# A nanobody against a DUF7674 protein, mutation by mutation

The target was a DUF7674 domain-containing protein from Neisseriaceae, or possibly one domain of it: MNYDQFLNKIKGISLISLSIDKFISEWGDDLPVMLFGEIGKTIVNNLSNFSINECNDIFAYIEEGMLSGEELLKNCIATGLLESMYNSSQKENNWLNINNMLDPLSRQYVDEWINIGE

The starting binder was a nanobody (VHH): QVQLQESGGGLVQPGGSLRLSCAASGFTSGGYQMYWVRQAPEKGLEWVSTINFNPYNPYYKDSVKGRFTVSRDNAKNTLYLQMNSLKPEDAAQYYCATHTWSGDLSLYRGQGTQVTVSS

In silico complex, binder last:
């Protein structure tokens, strides 16, 4: 799975598509890691507004990207999206919910990243 | 309130070096992604590098790998960009940036610092 394929899949979720379009209109389309950070923040801030199927799709796409993505996509998911999700979830007090939805590879990355500052 | 202030830009010859600094204030420095981005005249913003808490895990745009090194001093709340082997295509206004975590959808960046590369 490449960068554009991931974006096409996740833009099927309207709240995320709106956030991507807003980011690109303000910042342009040549900031891939920052865009994925904005996607991570959007997921956390709107977690209760997604349907069950939308949540399943979101977290399945993230895990598929971590498992079989090209290096650019893996870096954007890891450093942009997942790290942003952790940071935003501390403000929203919903990290437990986010952590329970993460699939194994994505959860492993965040767990390792959290412990780096030890 | 988030505040970012870049410094250390200047005029260098091709192959020269510069070290940029980004002083951050108004937020807890831990737990945030920090970025270096740049903008050449009449061009859009371009991502250069990312760093988190761990300086062992920085990320770079391919065109700067091996030449640029990002680092962070959390005690000073300061981000650095060491730029070596500078090329004319590296000439740009350089910004540091971070996401807000307060529920806003906005990114913060400073005023920038100019890097000029000319023979």
């Amino acid at each position: 799975m490449n960068y554009d394929q991931f974006l096409n899949k996740i833009k099927g979720i309207s709240l995320i598509s709106l956030s991507i379009d807003k980011f690109i209109s303000e910042w342009g389309d040549d900031l891939p890691v920052m865009l994925f950070g904005e996607i991570g923040k959007t997921i956390v801030n709107n977690l209760s507004n997604f349907s069950i199927n939308e949540c399943n799709d979101i977290f399945a796409y993230i895990e598929e990207g971590m498992l079989s993505g090209e290096e650019l996509l893996k870096n954007c998911i890891a450093t942009g999206l997942l790290e942003s999700m952790y940071n935003s979830s501390q403000k929203e007090n919903n990290w437990l919910n986010i952590n329970n939805m993460l699939d194994p590879l994505s959860r492993q990355y965040v767990d390792e990243w959290i412990n780096i500052g030890e | 309130q988030v505040q970012l202030q870049e410094s250390g830009g200047g005029l260098v010859q091709p192959g020269g070096s510069l070290r940029l600094s980004c002083a951050a204030s108004g937020f807890t420095s831990g737990g945030y992604q920090m970025y270096w981005v740049r903008q050449a005249p009449e061009k859009g913003l371009e991502w250069v590098s990312t760093i988190n808490f761990n300086p062992y895990n920085p990320y770079y745009k391919d065109s700067v790998k091996g030449r640029f090194t990002v680092s962070r001093d959390n005690a000073k709340n300061t981000l650095y960009l060491q730029m070596n082997s500078l090329k004319p295509e590296d000439a740009a206004q350089y910004y540091c940036a971070t996401h807000t975590w307060s529920g806003d959808l906005s990114l913060y960046r400073g005023q920038g610092t100019q890097v000029t590369v000319s023979s």

The site was largely helical. Binder Y35, V37, L45, W47 and L107 covered a hydrophobic patch formed by target F23, W27, L31, V33 and M34. Around it, binder Q33, N52 and H99 hydrogen-bonded to the target's T79 backbone, E83 and E38, respectively.

All structures and binding outcomes here were computed, not measured. Numbering runs sequentially along each chain rather than by an antibody scheme, and mutated positions always belong to the binder.

## 1. Positions 35, 57 and 99

Changing Y to R at position 35, N to G at position 57 and H to F at position 99 was a large predicted setback. No reliable complex emerged. Arginine may have brought charge against hydrophobic target V33 and M34, while phenylalanine could not keep histidine's hydrogen bond to target E38. Binder N57 had lacked a steady contact, but the three effects could not be separated.

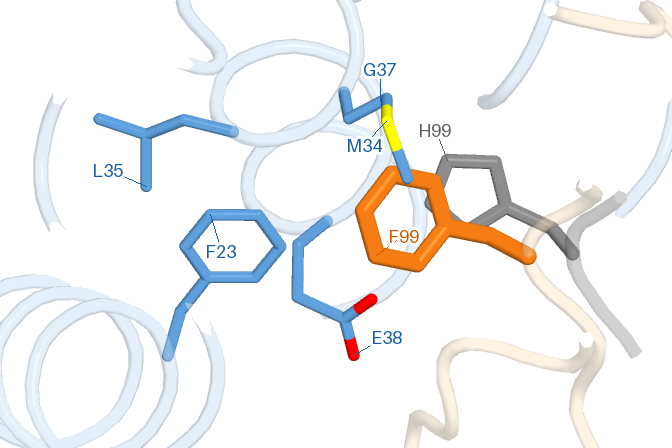
H to F at position 99, overlaid on the earlier pose near target M34, G37 and E38, with the old side chain gray, the new orange and target residues blue. Each close-up shows one of several predicted models, with close polar atoms joined by dashes; some don't hold up in repeat predictions, and the text doesn't count them.

## 2. Position 33

With Q to N at position 33, predicted affinity diminished versus the running best, still the starting design. This CDR1 glutamine had hydrogen-bonded to the backbone of target T79. Asparagine, one carbon shorter, perhaps could not reach, although the candidate's placement was too uncertain to tell.

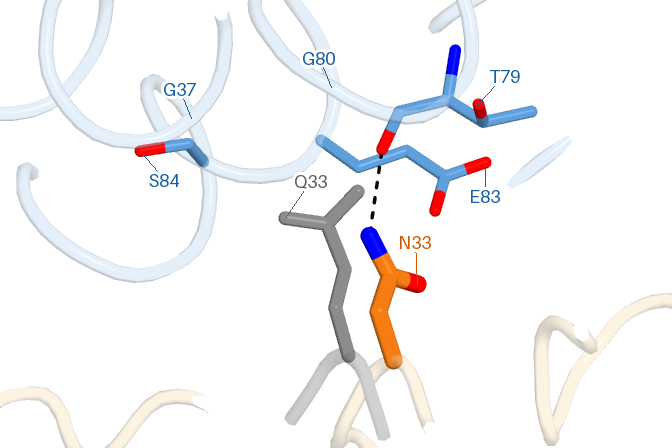
Q to N at position 33, with target T79, G80 and E83.

## 3. Position 99

Given H to Y at position 99, the binder's hold was expected to loosen. The CDR3 histidine had rested against target G37 and E38, hydrogen-bonding to the latter. A larger ring may have fitted poorly there, but no dependable structure was available to confirm it.

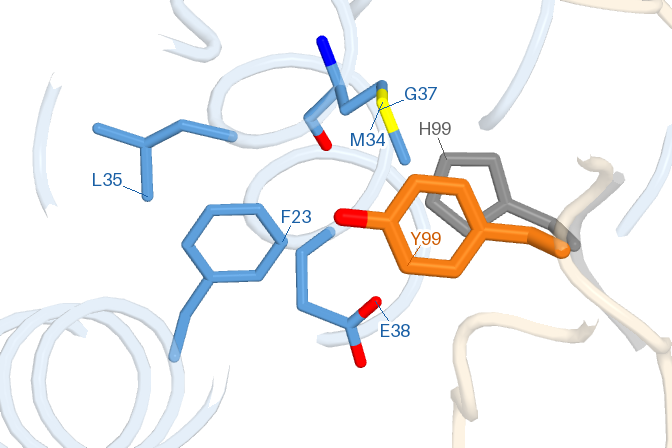
H to Y at position 99, overlaid on the earlier pose beside target G37 and E38.

## 4. Positions 33 and 101

Together, Q to R at position 33 and W to Y at position 101 amounted to a major computed setback. The original residues had contacted target T79 and K91, respectively. The candidate could not be placed with confidence, and neither mutation could be blamed alone.

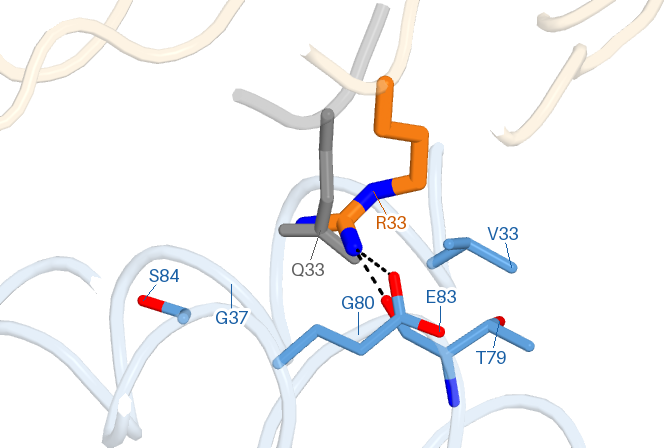
Q to R at position 33, with target V33, T79 and E83.

## 5. Positions 35 and 102

After Y to F at position 35 and S to F at position 102, modelled affinity fell below the running best. The first removed a hydroxyl from the ring lying against target V33 and M34. The second added bulk where serine had only grazed target K91. With the new binding geometry unresolved, either could have been responsible.

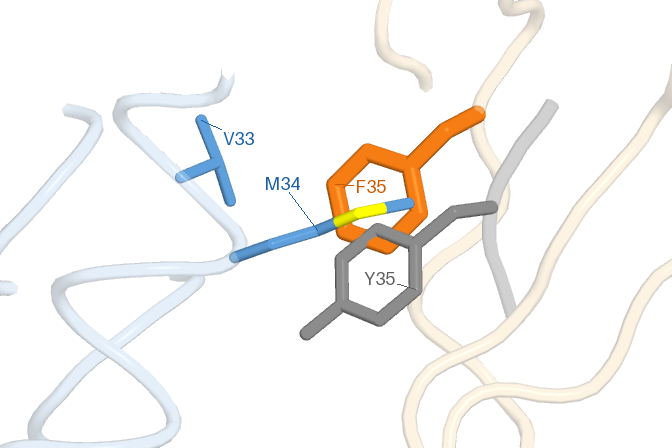
Y to F at position 35, with target V33 and M34.

## 6. Positions 31 and 33

With G to R at position 31 and Q to S at position 33 present, the binder's hold was predicted to tighten. This candidate became the running best.

Binder R31 kept glycine's backbone hydrogen bond to target N87. Its long side chain also lay against target W113 and I114, hydrogen-bonded to the latter's backbone and formed a salt bridge with target E118. Position 33 traded its bond to the target T79 backbone for one to target E83. Both new residues offered donors to an acidic region, so either or both may have helped.

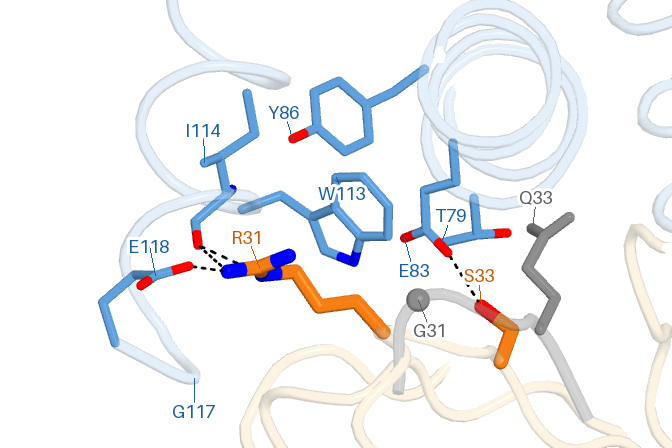
G to R at position 31 and Q to S at position 33, with target E83, W113, I114 and E118.

## 7. Positions 31 and 50

The prediction for R to Y at position 31 with T to L at position 50 was a setback. Tyrosine touched target G117 but lost arginine's hydrogen bonds and salt bridge. Leucine pressed more closely on target V33 and T79 than threonine had, while binder W47 lost its packing against target L31 and V33. The losses apparently outweighed the added packing.

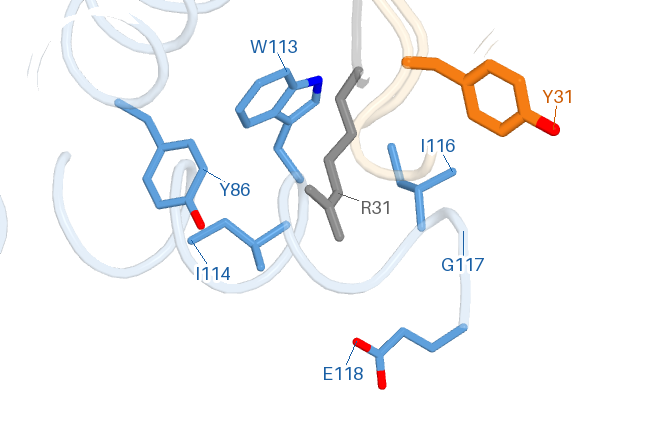
R to Y at position 31, with target W113, I114, G117 and E118.

## 8. Positions 33, 59 and 101

With S to K at position 33, Y to S at position 59 and W to V at position 101, computed affinity dropped far below the running best. No trustworthy complex resulted. Lysine replaced the serine bonded to target E83, and the other mutations removed rings lying against target N75 and T79, and target S84 and N87. Lost aromatic surface plausibly contributed.

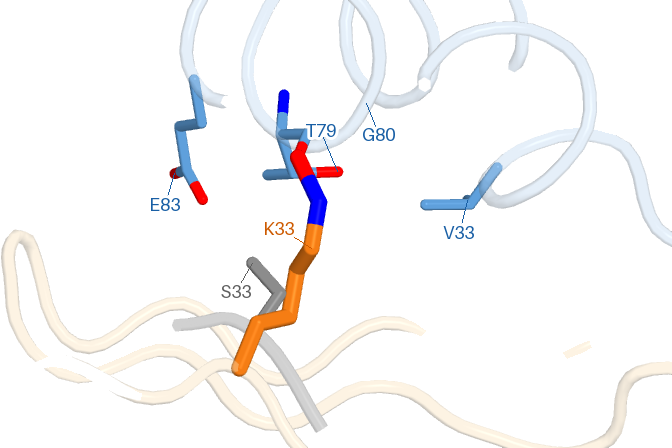
S to K at position 33, with target T79 and E83.

## 9. Position 52

Given N to R at position 52, the binder's hold was expected to loosen greatly. In the running best, this CDR2 asparagine touched target T79 and hydrogen-bonded to target Y109. Arginine may have been too long for the space, despite the opposite charge of nearby target E83, though its placement remained uncertain.

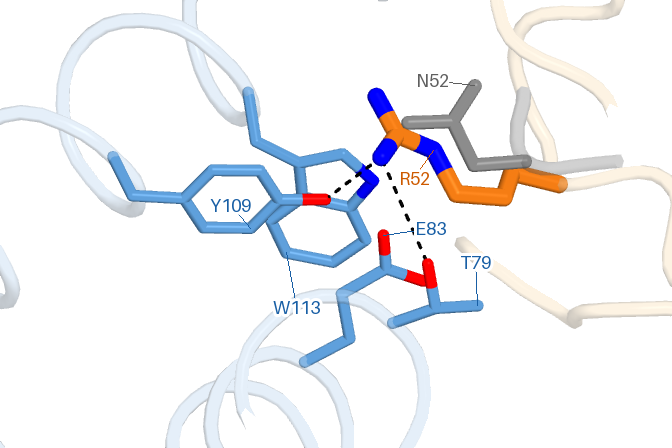
N to R at position 52, with target T79, E83, Y109 and W113.

## 10. Position 100

Changing T to D at position 100 was a large predicted improvement, and it was carried forward. Neither residue contacted the target steadily in this comparison. Elsewhere, binder L45 regained packing against target W27, binder Y59 hydrogen-bonded to target T79, and the backbone of binder G103 bonded to target K91.

Direct contacts at position 100 did not explain the gain. Aspartate may have steadied CDR3 or complemented the positive charges of target K41 and K91 from a distance.

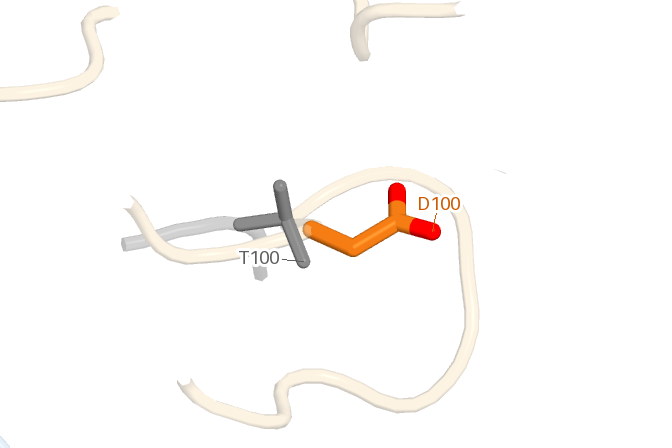
T to D at position 100, with no target residue close enough to be drawn.

## 11. Positions 31, 59 and 101

After R to W at position 31, Y to R at position 59 and W to N at position 101, predicted affinity diminished sharply versus the running best. The candidate had no well-defined placement. It gave up the arginine bonded to the backbones of target I114 and I116, the tyrosine against target N75 and T79, and the tryptophan against target S84 and N87. Any of these losses could have mattered.

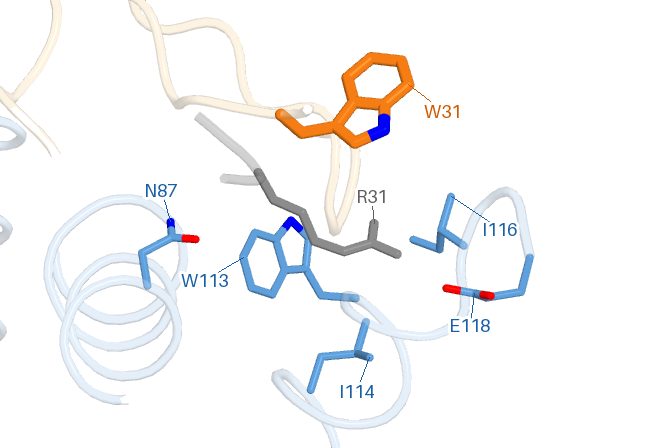
R to W at position 31, overlaid on the earlier pose near target W113, I114 and E118.

## 12. Position 105

With L to W at position 105 in place, the modelled hold loosened. Leucine had touched target K41 and K91 and bonded to that K41 through its own backbone. Tryptophan lost this bond while reaching target S84 and N87, and binder W101 lost contact with target S84. The two bulky rings may have competed for one surface.

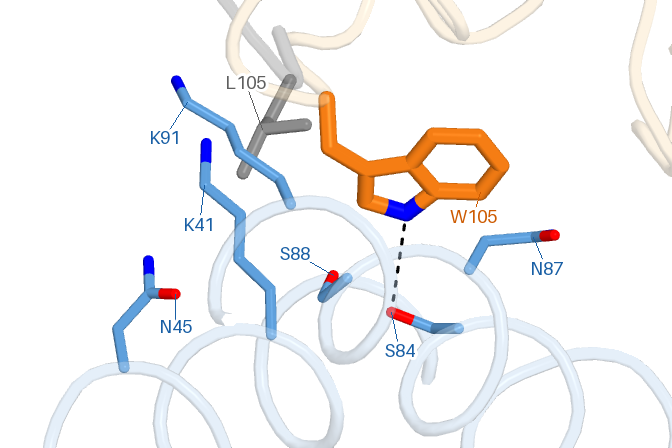
L to W at position 105, with target K41, S84, N87 and K91.

## 13. Positions 52, 55 and 101

Combining N to S at position 52, P to G at position 55 and W to Y at position 101 gave a computed improvement, and all three entered the running best.

Binder S52 kept a hydrogen bond to target E83 and added one to target W113. Binder Y101 preserved the packing against target S84 and N87 and gained a backbone hydrogen bond to target S88. Glycine lost proline's contact with target I116, but binder Y56 settled against target W113 and I116, and binder N57 bonded to target Y109. A more flexible CDR2 may have allowed this, though no mutation's contribution was isolated.

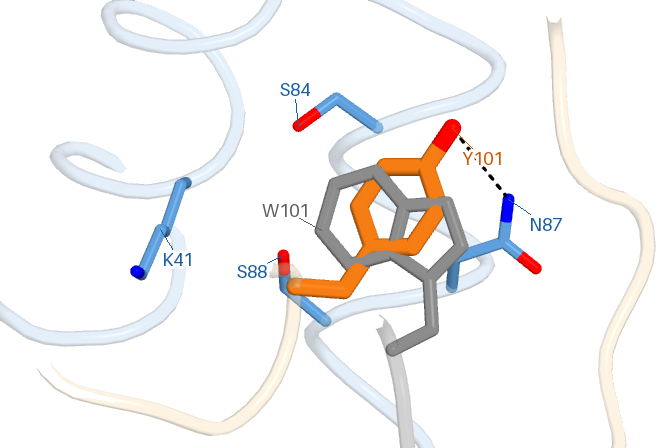
W to Y at position 101, with target S84, N87 and S88.

## 14. Position 33

With S to R at position 33, predicted affinity declined from the running best. Arginine replaced serine's hydrogen bond to target E83 with a salt bridge and also bonded to the target T79 backbone. However, binder S52 lost its bond to target E83, and binder R31 and Y56 lost interactions with target I116 and W113, respectively. An attractive charge pair seemingly came at its neighbours' expense.

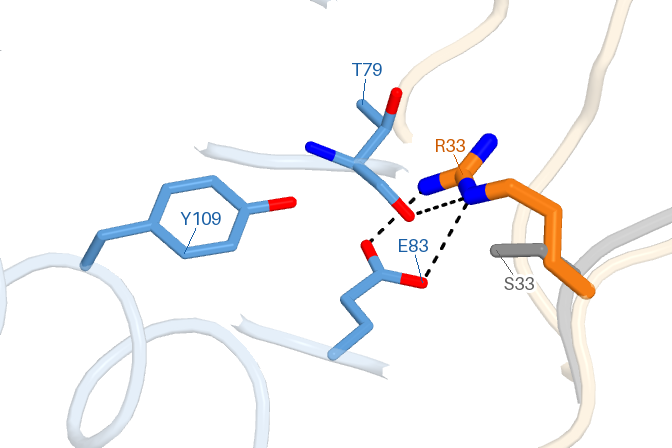
S to R at position 33, with target T79, E83 and Y109.

## 15. Positions 58 and 105

Given P to T at position 58 and L to E at position 105, the binder's hold was expected to weaken. Position 58 had no steady contact before or after, and position 105 kept its backbone bond to target K41. Binder S52, however, lost its bonds to target E83 and W113. Removing proline may have unsettled CDR2, although glutamate could also have contributed.

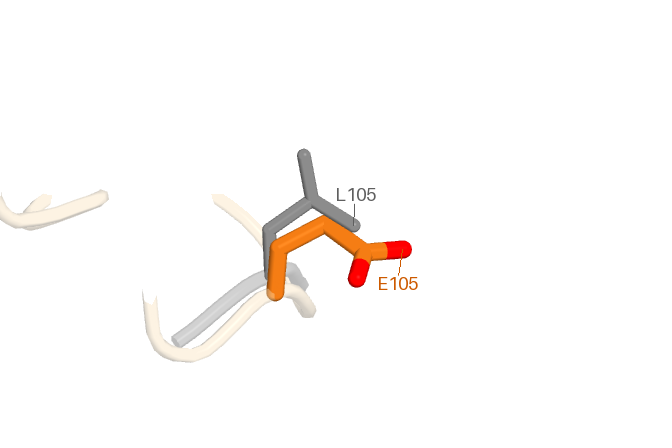
L to E at position 105, with no target residue near enough to show.

## 16. Position 35

Changing Y to N at position 35 was a predicted setback. Tyrosine had covered target V33 and M34, whereas asparagine reached only the methionine, and binder N57 lost its bond to target Y109. A small polar amide was probably a poor cover for this hydrophobic patch.

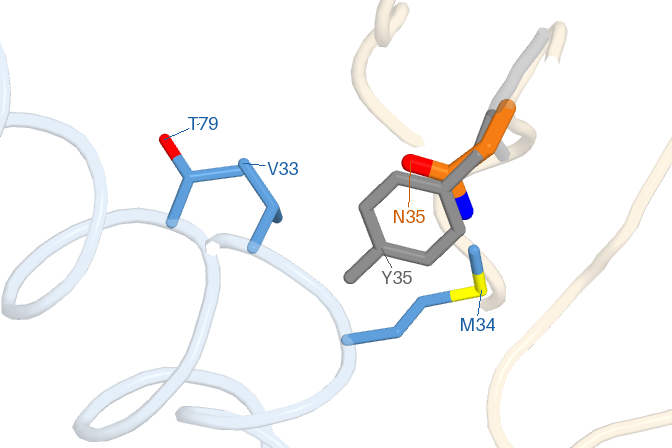
Y to N at position 35, with target V33, M34 and T79.

## The overall best design

Candidate 13 was the overall best, with far better predicted binding than the start: QVQLQESGGGLVQPGGSLRLSCAASGFTSGRYSMYWVRQAPEKGLEWVSTISFNGYNPYYKDSVKGRFTVSRDNAKNTLYLQMNSLKPEDAAQYYCATHDYSGDLSLYRGQGTQVTVSS

It carried G to R at position 31, Q to S at position 33, N to S at position 52, P to G at position 55, T to D at position 100 and W to Y at position 101.

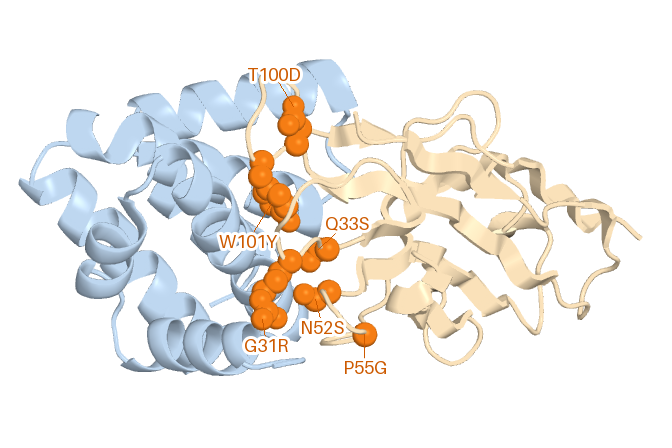
The whole final complex, with the target pale blue, the binder pale orange and side chains that differ from the start as orange spheres.

## What this target wants from a binder

The predictions favored hydrophobic cover for target F23, W27, L31, V33 and M34, supplied by binder Y35, V37, L45, W47 and L107. Of these, only position 35 was varied, and tyrosine fared best.

At the polar edge, they favored designs with arginine at position 31, reaching the target's C-terminal backbone and E118, and small hydrogen-bond donors at positions 33 and 52 beside target E83. The best design also had aromatic rings at positions 56, 59 and 101, histidine at 99 and leucine at 105. Aspartate at 100 gave the clearest single gain, although its mechanism remained uncertain.

The predictions argued against long basic side chains at positions 33 and 52, larger rings at 99 and 105, and a small polar residue at 35. They also discouraged adding a contact at the cost of those already made by neighbouring residues.